Nanobody mutations against an archaeal RelE/ParE toxin

The binder covers a patch of strands and neighboring helices on an archaeal type II toxin-antitoxin system toxin of the RelE/ParE family. Nothing here has been made or assayed: all structures and outcomes are computed.

Target sequence: MIDKENYVVFVSRELEINFENLKENHDLYKNILKAIETLKKDPTSGIKISKKLWPKEYIKKYKITNLWKYNLFNGWRLVYTIKSDQIKIISIIIEWFNHKSYEKRFKY

Starting nanobody (VHH): EVQLVESGGGLVQPGGSLRLSCVGSGRTDGIFYTGWYRQAPGQEPEFLARIIILEPPKYADSVKGRFTISRDLAKSTVYLQMDYLKPEDTAVYYCNAKHFLTMKEAWGQGTQVTVSS

Modelled complex:
């Protein structure tokens, strides 16, 4: 779809450390790794989150212009935003949530 | 803005080793890519190695097995360990970094490496 270079990153160093600490919980760690590999190939693999549902914190802190969810196992969700220019696309992982935390955060 | 400063260059005999450092300051929390490049007089810039969050390091064929890139997150520093240096490795060595919030890249001013008897 796009000839640009695709990257996947964590929104902060704290989140990167939290991901590395998941190694003791192999299932979630492996599933997020799979999601990362998929996003490297196709950043639009997730489901767009309606703008009315965007947390104000994400808008203010990260200046998002889009928000996506990627379904993980057991009701977990990976939430990310995409930034791009003429030569690259970056999928920025913001948070991951279990089912209850996701519904509370996004108030379905 | 991100600022990058290279260090560790110098004069070394063939077969020797040097360790280059790329120290970042400023808005370093958004850096996701750091690369090493070199340019000899009259030549095009050459990619050497890069380190990206969530990916294994990548090396140019010309330096694979001799150069090793690594990162110290606590110090906001990326290193290039250069072993078995040859006269053809003589060049100015630059680091660059890419930032996912600004979508911009930064370059250092370079450090001279000279491999000569």
């Amino acid at each position: 779809m796009i000839d640009k270079e695709n990257y996947v990153v964590f929104v902060s160093r704290e989140l990167e450390i939290n991901f590395e600490n998941l190694k003791e919980n192999h299932d979630l760690y492996k599933n997020i790794l799979k999601a990362i590999e998929t996003l490297k190939k196709d950043p639009t693999s997730g489901i767009k989150i309606s703008k009315k549902l965007w947390p104000k914190e994400y808008i203010k802190k990260y200046k998002i212009t889009n928000l996506w969810k990627y379904n993980l196992f057991n009701g977990w969700r990976l939430v990310y935003t995409i930034k791009s220019d003429q030569i690259k696309i970056i999928s920025i992982i913001i948070e991951w949530f279990n089912h209850k935390s996701y519904e509370k955060r996004f108030k379905y | 803005e991100v600022q990058l400063v290279e260090s560790g260059g110098g004069l070394v005999q063939p077969g020797g080793s040097l360790r280059l450092s790329c120290v970042g300051s400023g808005r370093t929390d958004g850096i996701f890519y750091t690369g090493w490049y070199r340019q000899a007089p009259g030549q095009e810039p050459e990619f050497l190695a890069r380190i990206i969050i969530l990916e294994p390091p990548k090396y140019a064929d010309s330096v694979k097995g001799r150069f090793t890139i690594s990162r110290d997150l606590a110090k906001s520093t990326v290193y290039l360990q250069m072993d078995y240096l040859k006269p053809e490795d003589t060049a100015v060595y630059y680091c660059n970094a890419k930032h996912f919030l600004t979508m911009k890249e930064a370059w250092g001013q370079g450090t001279q490496v000279t491999v000569s008897s």

Numbering runs sequentially along each chain, without an antibody scheme. Every mutation is in the binder, and each candidate is built from and compared with the incumbent, the best design so far. The incumbent stays unless a candidate improves on it.

1. Problem: Does Y33R+I53K strengthen the binder's hold on the target? Solution: No, predicted binding gets far weaker. Y33 in CDR1 grazes target Y7, while I53 in CDR2 grazes target V8, F10 and E16. The candidate has no reliable pose, perhaps because positive charges suit this largely nonpolar patch poorly.

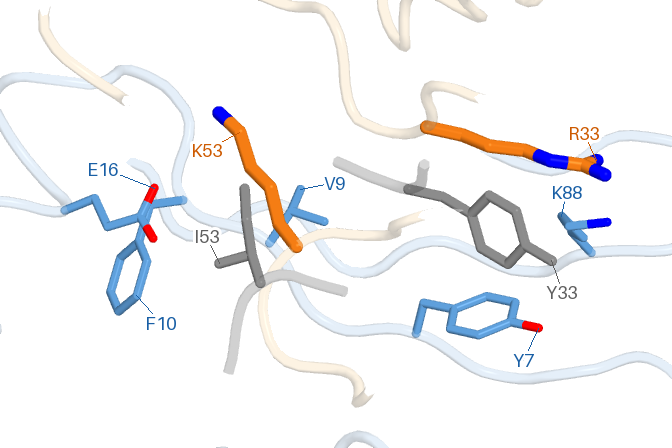
I53K and Y33R near target Y7, V9, F10 and E16, with old side chains gray, new ones orange and target residues blue. Only one of the repeated predictions is pictured each time, with dashes for its possible hydrogen bonds; some don't hold up in repeat predictions, and the text doesn't count them.

2. Problem: Is Y33P+L54D a help, a hindrance or neither? Solution: A large predicted hindrance. L54 in CDR2 rests against target V8, F10 and I36 and hydrogen-bonds to the backbone-facing polar partner K40. No convincing pose survives. Burying aspartate there is probably costly, though proline may also distort CDR1.

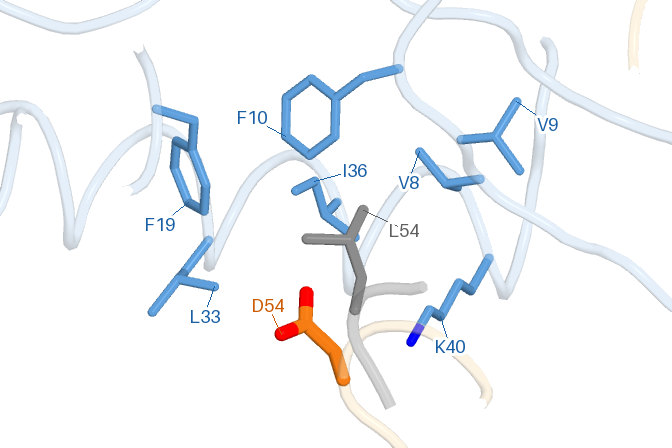
L54D beside target V8, F10, I36 and K40.

3. Problem: Is F32R+L54A an upgrade or a downgrade? Solution: A steep downgrade in predicted binding. F32 in CDR1 covers target Y7, V9 and I90. Charging it while shrinking L54 plausibly removes two hydrophobic anchors, and the binder cannot be placed with confidence.

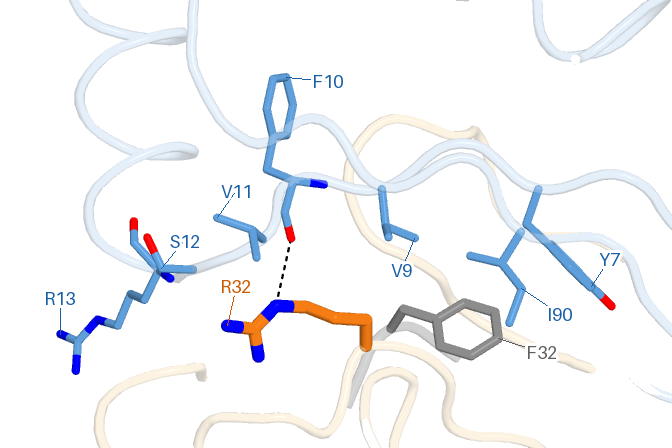
F32R beside target Y7, V9 and I90.

4. Problem: Will the target be bound less tightly after L54I? Solution: No, about equally tightly, by prediction. Isoleucine keeps leucine's contacts with target V8, F10 and I36, though the hydrogen bond to K40 goes. The site seems to accept either shape at this size. The starting design remains the incumbent.

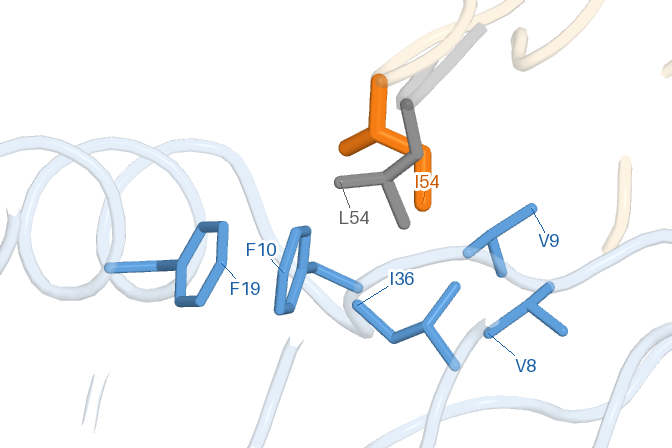
L54I beside target V8, F10 and I36.

5. Problem: True or false: F32L would boost affinity. Solution: False; predicted affinity goes down. Leucine still meets target Y7 and I90 but loses V9, and binder M103 in CDR3 lets go of target K83 and K88. The broader aromatic ring probably covers these strands better.

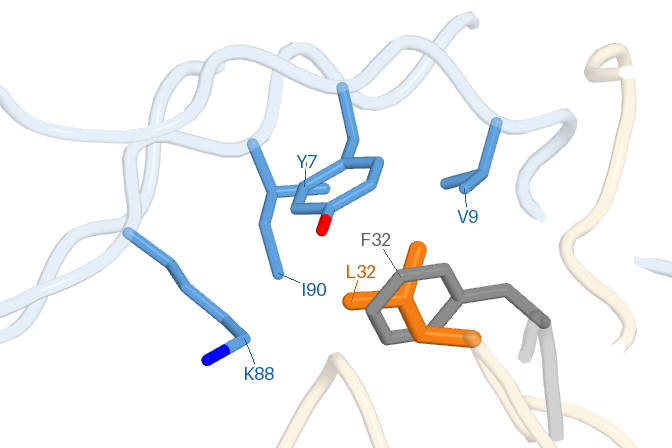
F32L beside target Y7, V9, K88 and I90.

6. Problem: Should D29V+L54F be considered a downgrade? Solution: No, a predicted upgrade, and it becomes the incumbent. Position 29 in CDR1 touches the target only lightly either way. F54 exchanges target V8 for F19 while keeping F10, I36 and the K40 hydrogen bond. An aromatic ring may fill this hydrophobic site better, but the mutations' shares cannot be separated.

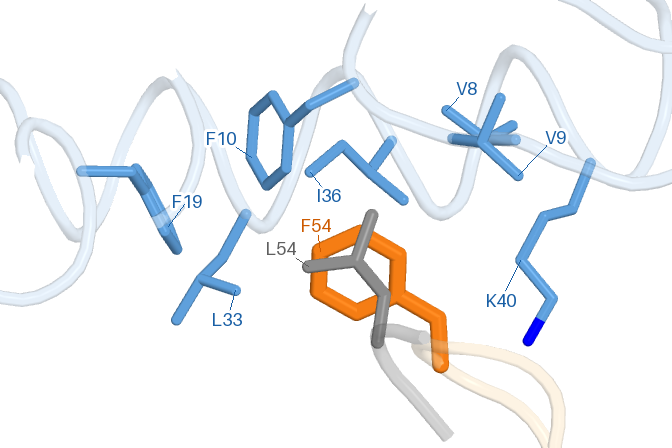
L54F among target V8, F10, F19, I36 and K40.

7. Problem: Does E55W strengthen binding? Solution: No, it is predicted to weaken it greatly. E55 in CDR2 lies against target Y7 and forms a salt bridge with K40. Tryptophan touches both but cannot pair charges, and binder L101 loses target Y62. In these surroundings, the added bulk apparently fails to repay those losses.

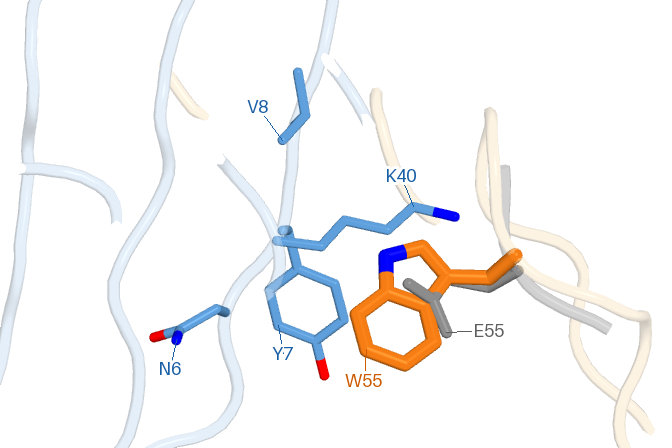
E55W beside target Y7 and K40.

8. Problem: What is the verdict on I52M+F54S+K98A? Solution: A severe hindrance to modelled binding. In the incumbent, I52 in CDR2 leans on target Y7, and K98 in CDR3 sits near the like-charged target K88. No dependable pose emerges. Replacing F54 with small, polar serine is a likely cause, though it is not isolated.

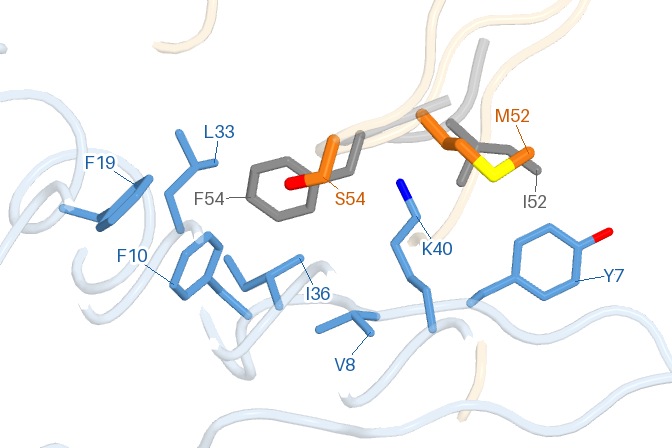
F54S and I52M near target Y7, F10, F19 and I36.

9. Problem: Is G30E+F32Y+F54W an upgrade or a downgrade? Solution: A large predicted downgrade. G30 in CDR1 makes a main-chain hydrogen bond with target V11, and both phenylalanines sit on hydrophobic surface. The pose becomes uncertain. Glutamate could strain the loop, or the enlarged aromatics could crowd their sites.

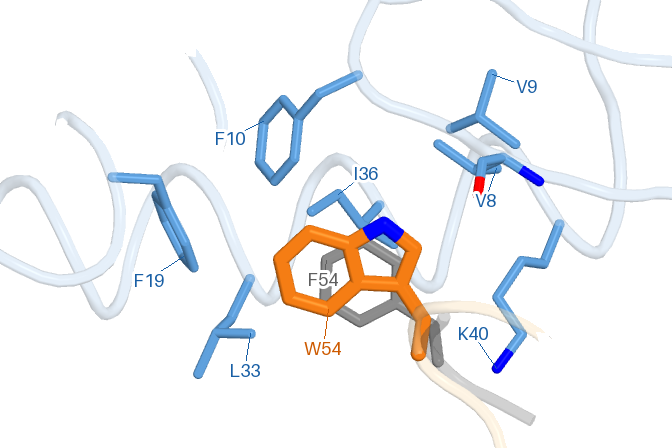
F54W among target F10, F19, I36 and K40.

10. Problem: Will the target be held less tightly after V29W+I53L+L101W? Solution: Yes, far less tightly, as computed. W29 finds no lasting contact, and L53 keeps target F10 and E16 but loses V9. In CDR3, position 101 leaves target Y62 for K83 and I92, while binder F100 loses target V11. Extra bulk seems to displace existing packing.

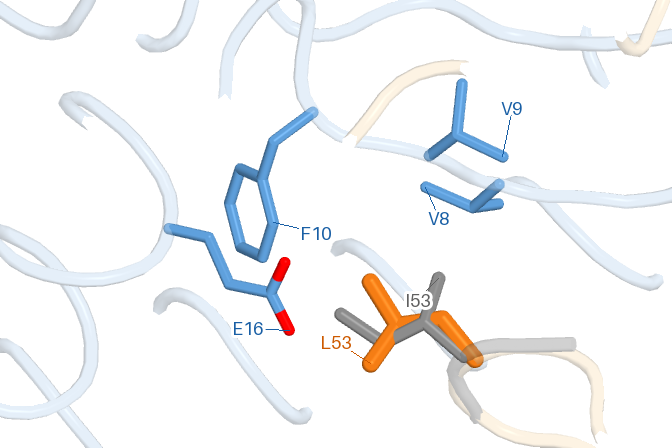
I53L beside target V9, F10 and E16.

11. Problem: True or false: F54L+E55D+F100W would raise affinity. Solution: False; expected affinity falls sharply. L54 gains target V8 and V9 but loses F19 and the K40 hydrogen bond. D55 keeps the salt bridge but loses target Y7. W100 spreads beyond target V11 and I92 to V9, Y62, K83 and I90, so broader contact alone does not assure improvement.

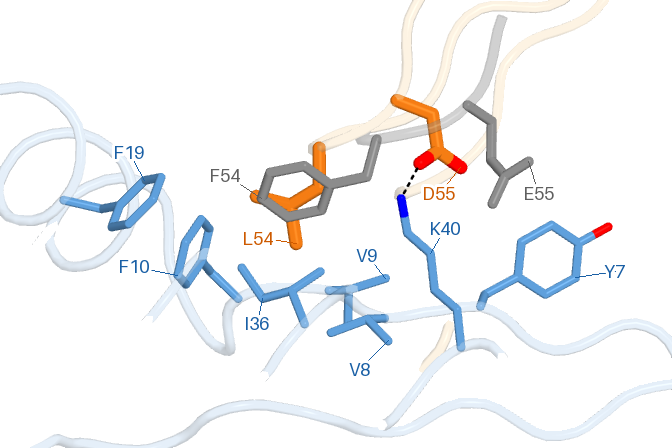
F54L and E55D near target Y7, F10, F19 and K40.

12. Problem: Does I53L+L101F count as a downgrade? Solution: Yes, a predicted downgrade. L53 again loses target V9, and F101 abandons target Y62 for K83, S84, D85 and I90. That more polar neighborhood may suit a ring poorly, although either mutation could be responsible.

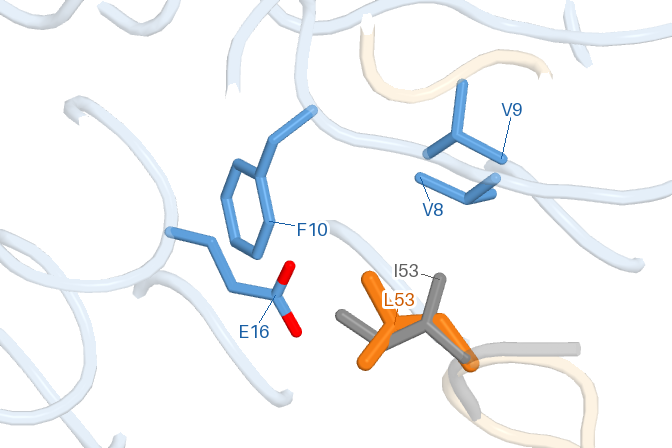
I53L near target V8, V9, F10 and E16.

13. Problem: Does T28N+G30W+F54K tighten the binder's grip? Solution: No, the modelled grip is far weaker. T28 and G30 in CDR1 pair their backbones with target R13 and V11, and T28 also touches E14. The candidate has no trustworthy pose. Tryptophan may disrupt that pairing, while lysine brings charge into a hydrophobic site.

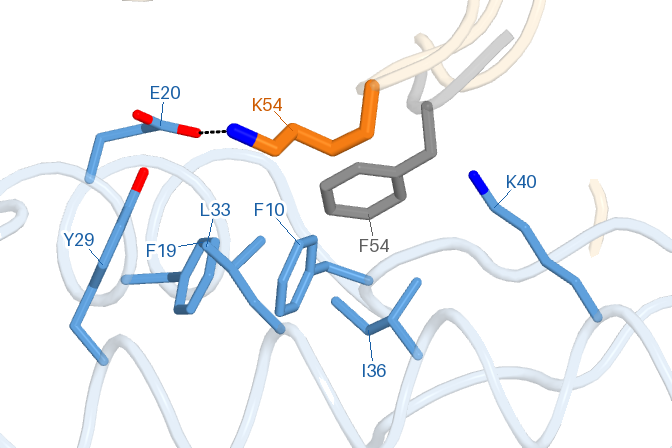
F54K among target F10, F19, I36 and K40.

14. Problem: Does V29A+L101G help, hinder or do neither? Solution: It hinders predicted binding greatly. A29 loses valine's faint contact with target V11 and S12. G101 gives up packing on target Y62 and makes a backbone hydrogen bond with K83. Lost nonpolar contact and a floppier CDR3 could both contribute.

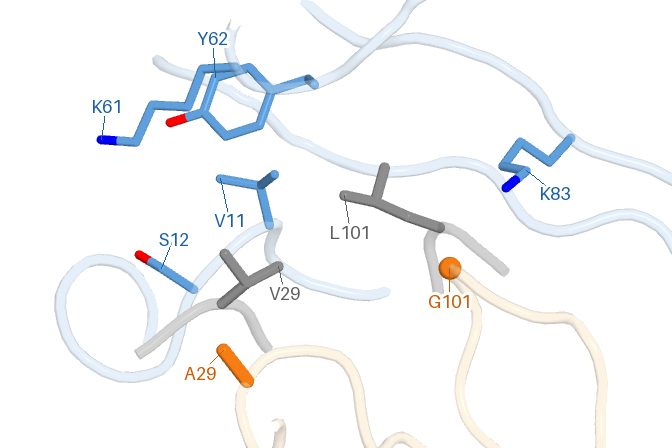
V29A and L101G near target V11, S12, Y62 and K83.

15. Problem: Is K98I an upgrade or a downgrade? Solution: A computed downgrade. Isoleucine removes the like charge near target K88 and makes no stable contact of its own. Relieving repulsion would ordinarily help, so the contacts do not explain this result.

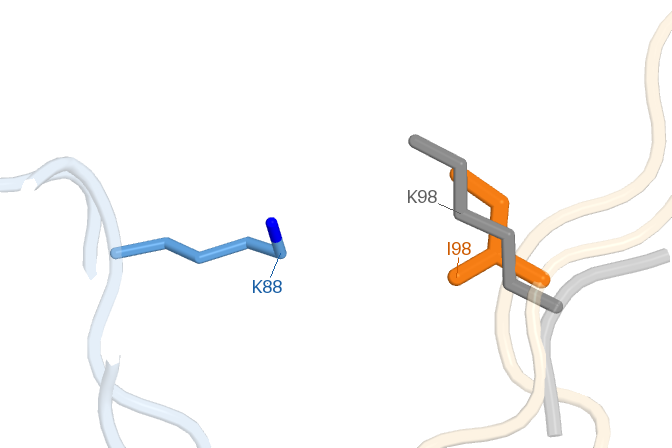
K98I near target K88.

16. Problem: Will binding be looser after H99D? Solution: No, it is predicted to be tighter, and this candidate takes over as incumbent. Neither residue at this CDR3 position holds a steady target contact. Binder F32 moves from target K88 and I90 toward F10, S12 and E16, which suggests an indirect effect through loop arrangement.

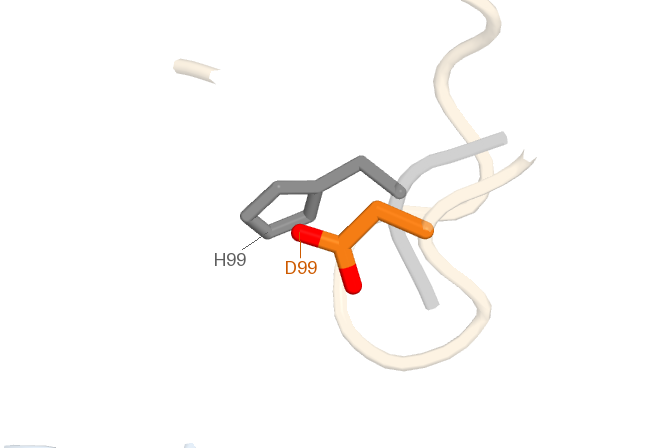
H99D, with no target residue close enough to be drawn.

17. Problem: True or false: F54V would improve affinity. Solution: False; predicted affinity drops steeply. Valine retains target I36 and the K40 hydrogen bond but loses F10 and F19. It is probably too short for a site that accommodates leucine, isoleucine and phenylalanine.

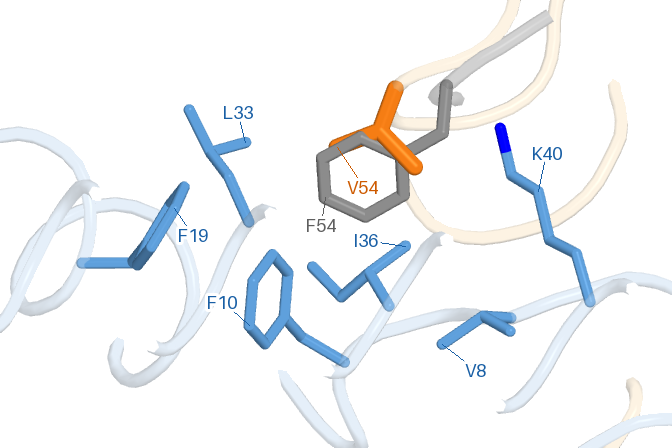
F54V among target F10, F19, I36 and K40.

18. Problem: Should R50G+I53G+E55W be regarded as a downgrade? Solution: No, a predicted upgrade, and the new incumbent. In CDR2, G50 loses arginine's hydrogen bond to target Y7, and G53 gives up F10 and E16, only brushing V9. The pose shifts. W55 trades the salt bridge for packing against target Y7, I36 and K40, plus a hydrogen bond to V8's backbone. Since E55W alone fares badly in candidate 7, the glycines may give it room, though H99D also differs between the two.

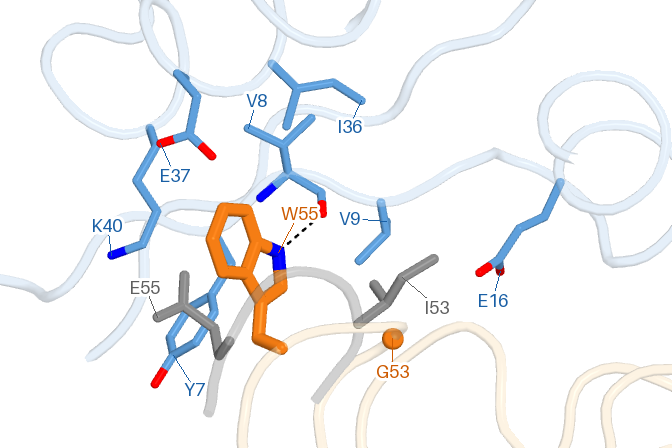
E55W and I53G near target Y7, V8, V9, I36 and K40.

The best design carries D29V+R50G+I53G+L54F+E55W+H99D. It has a confidently modelled interface and is predicted to bind far better than the starting nanobody.

Final sequence: EVQLVESGGGLVQPGGSLRLSCVGSGRTVGIFYTGWYRQAPGQEPEFLAGIIGFWPPKYADSVKGRFTISRDLAKSTVYLQMDYLKPEDTAVYYCNAKDFLTMKEAWGQGTQVTVSS

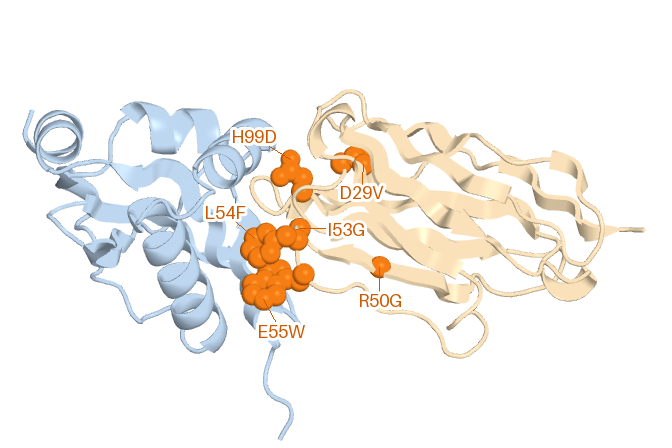
The whole final complex, with the target pale blue, the binder pale orange and side chains that differ from the start as orange spheres.

The predictions favor hydrophobic coverage of the target's strands and adjoining helix. Binder position 54 needs a substantial nonpolar side chain against target V8, F10 and I36, with phenylalanine in the best design. Position 32 prefers phenylalanine to leucine and ends up on target V9 and I92. In the final pose, binder F100 covers target D85, K88 and I90, and L101 covers target V11, Y62 and I92. Tryptophan at 55 is favored only in the company of the CDR2 glycines and D99.

Salt bridges complete the modelled interface: binder R27, K58, R71 and K98 pair with target E14, E5, E16 and D85, respectively. The predictions support keeping lysine at 98 and placing aspartate at 99.

They argue against valine at 54 and, less certainly because other mutations come along, against smaller, polar or charged residues or tryptophan there. Combinations that replace G30 or L101 also fare poorly.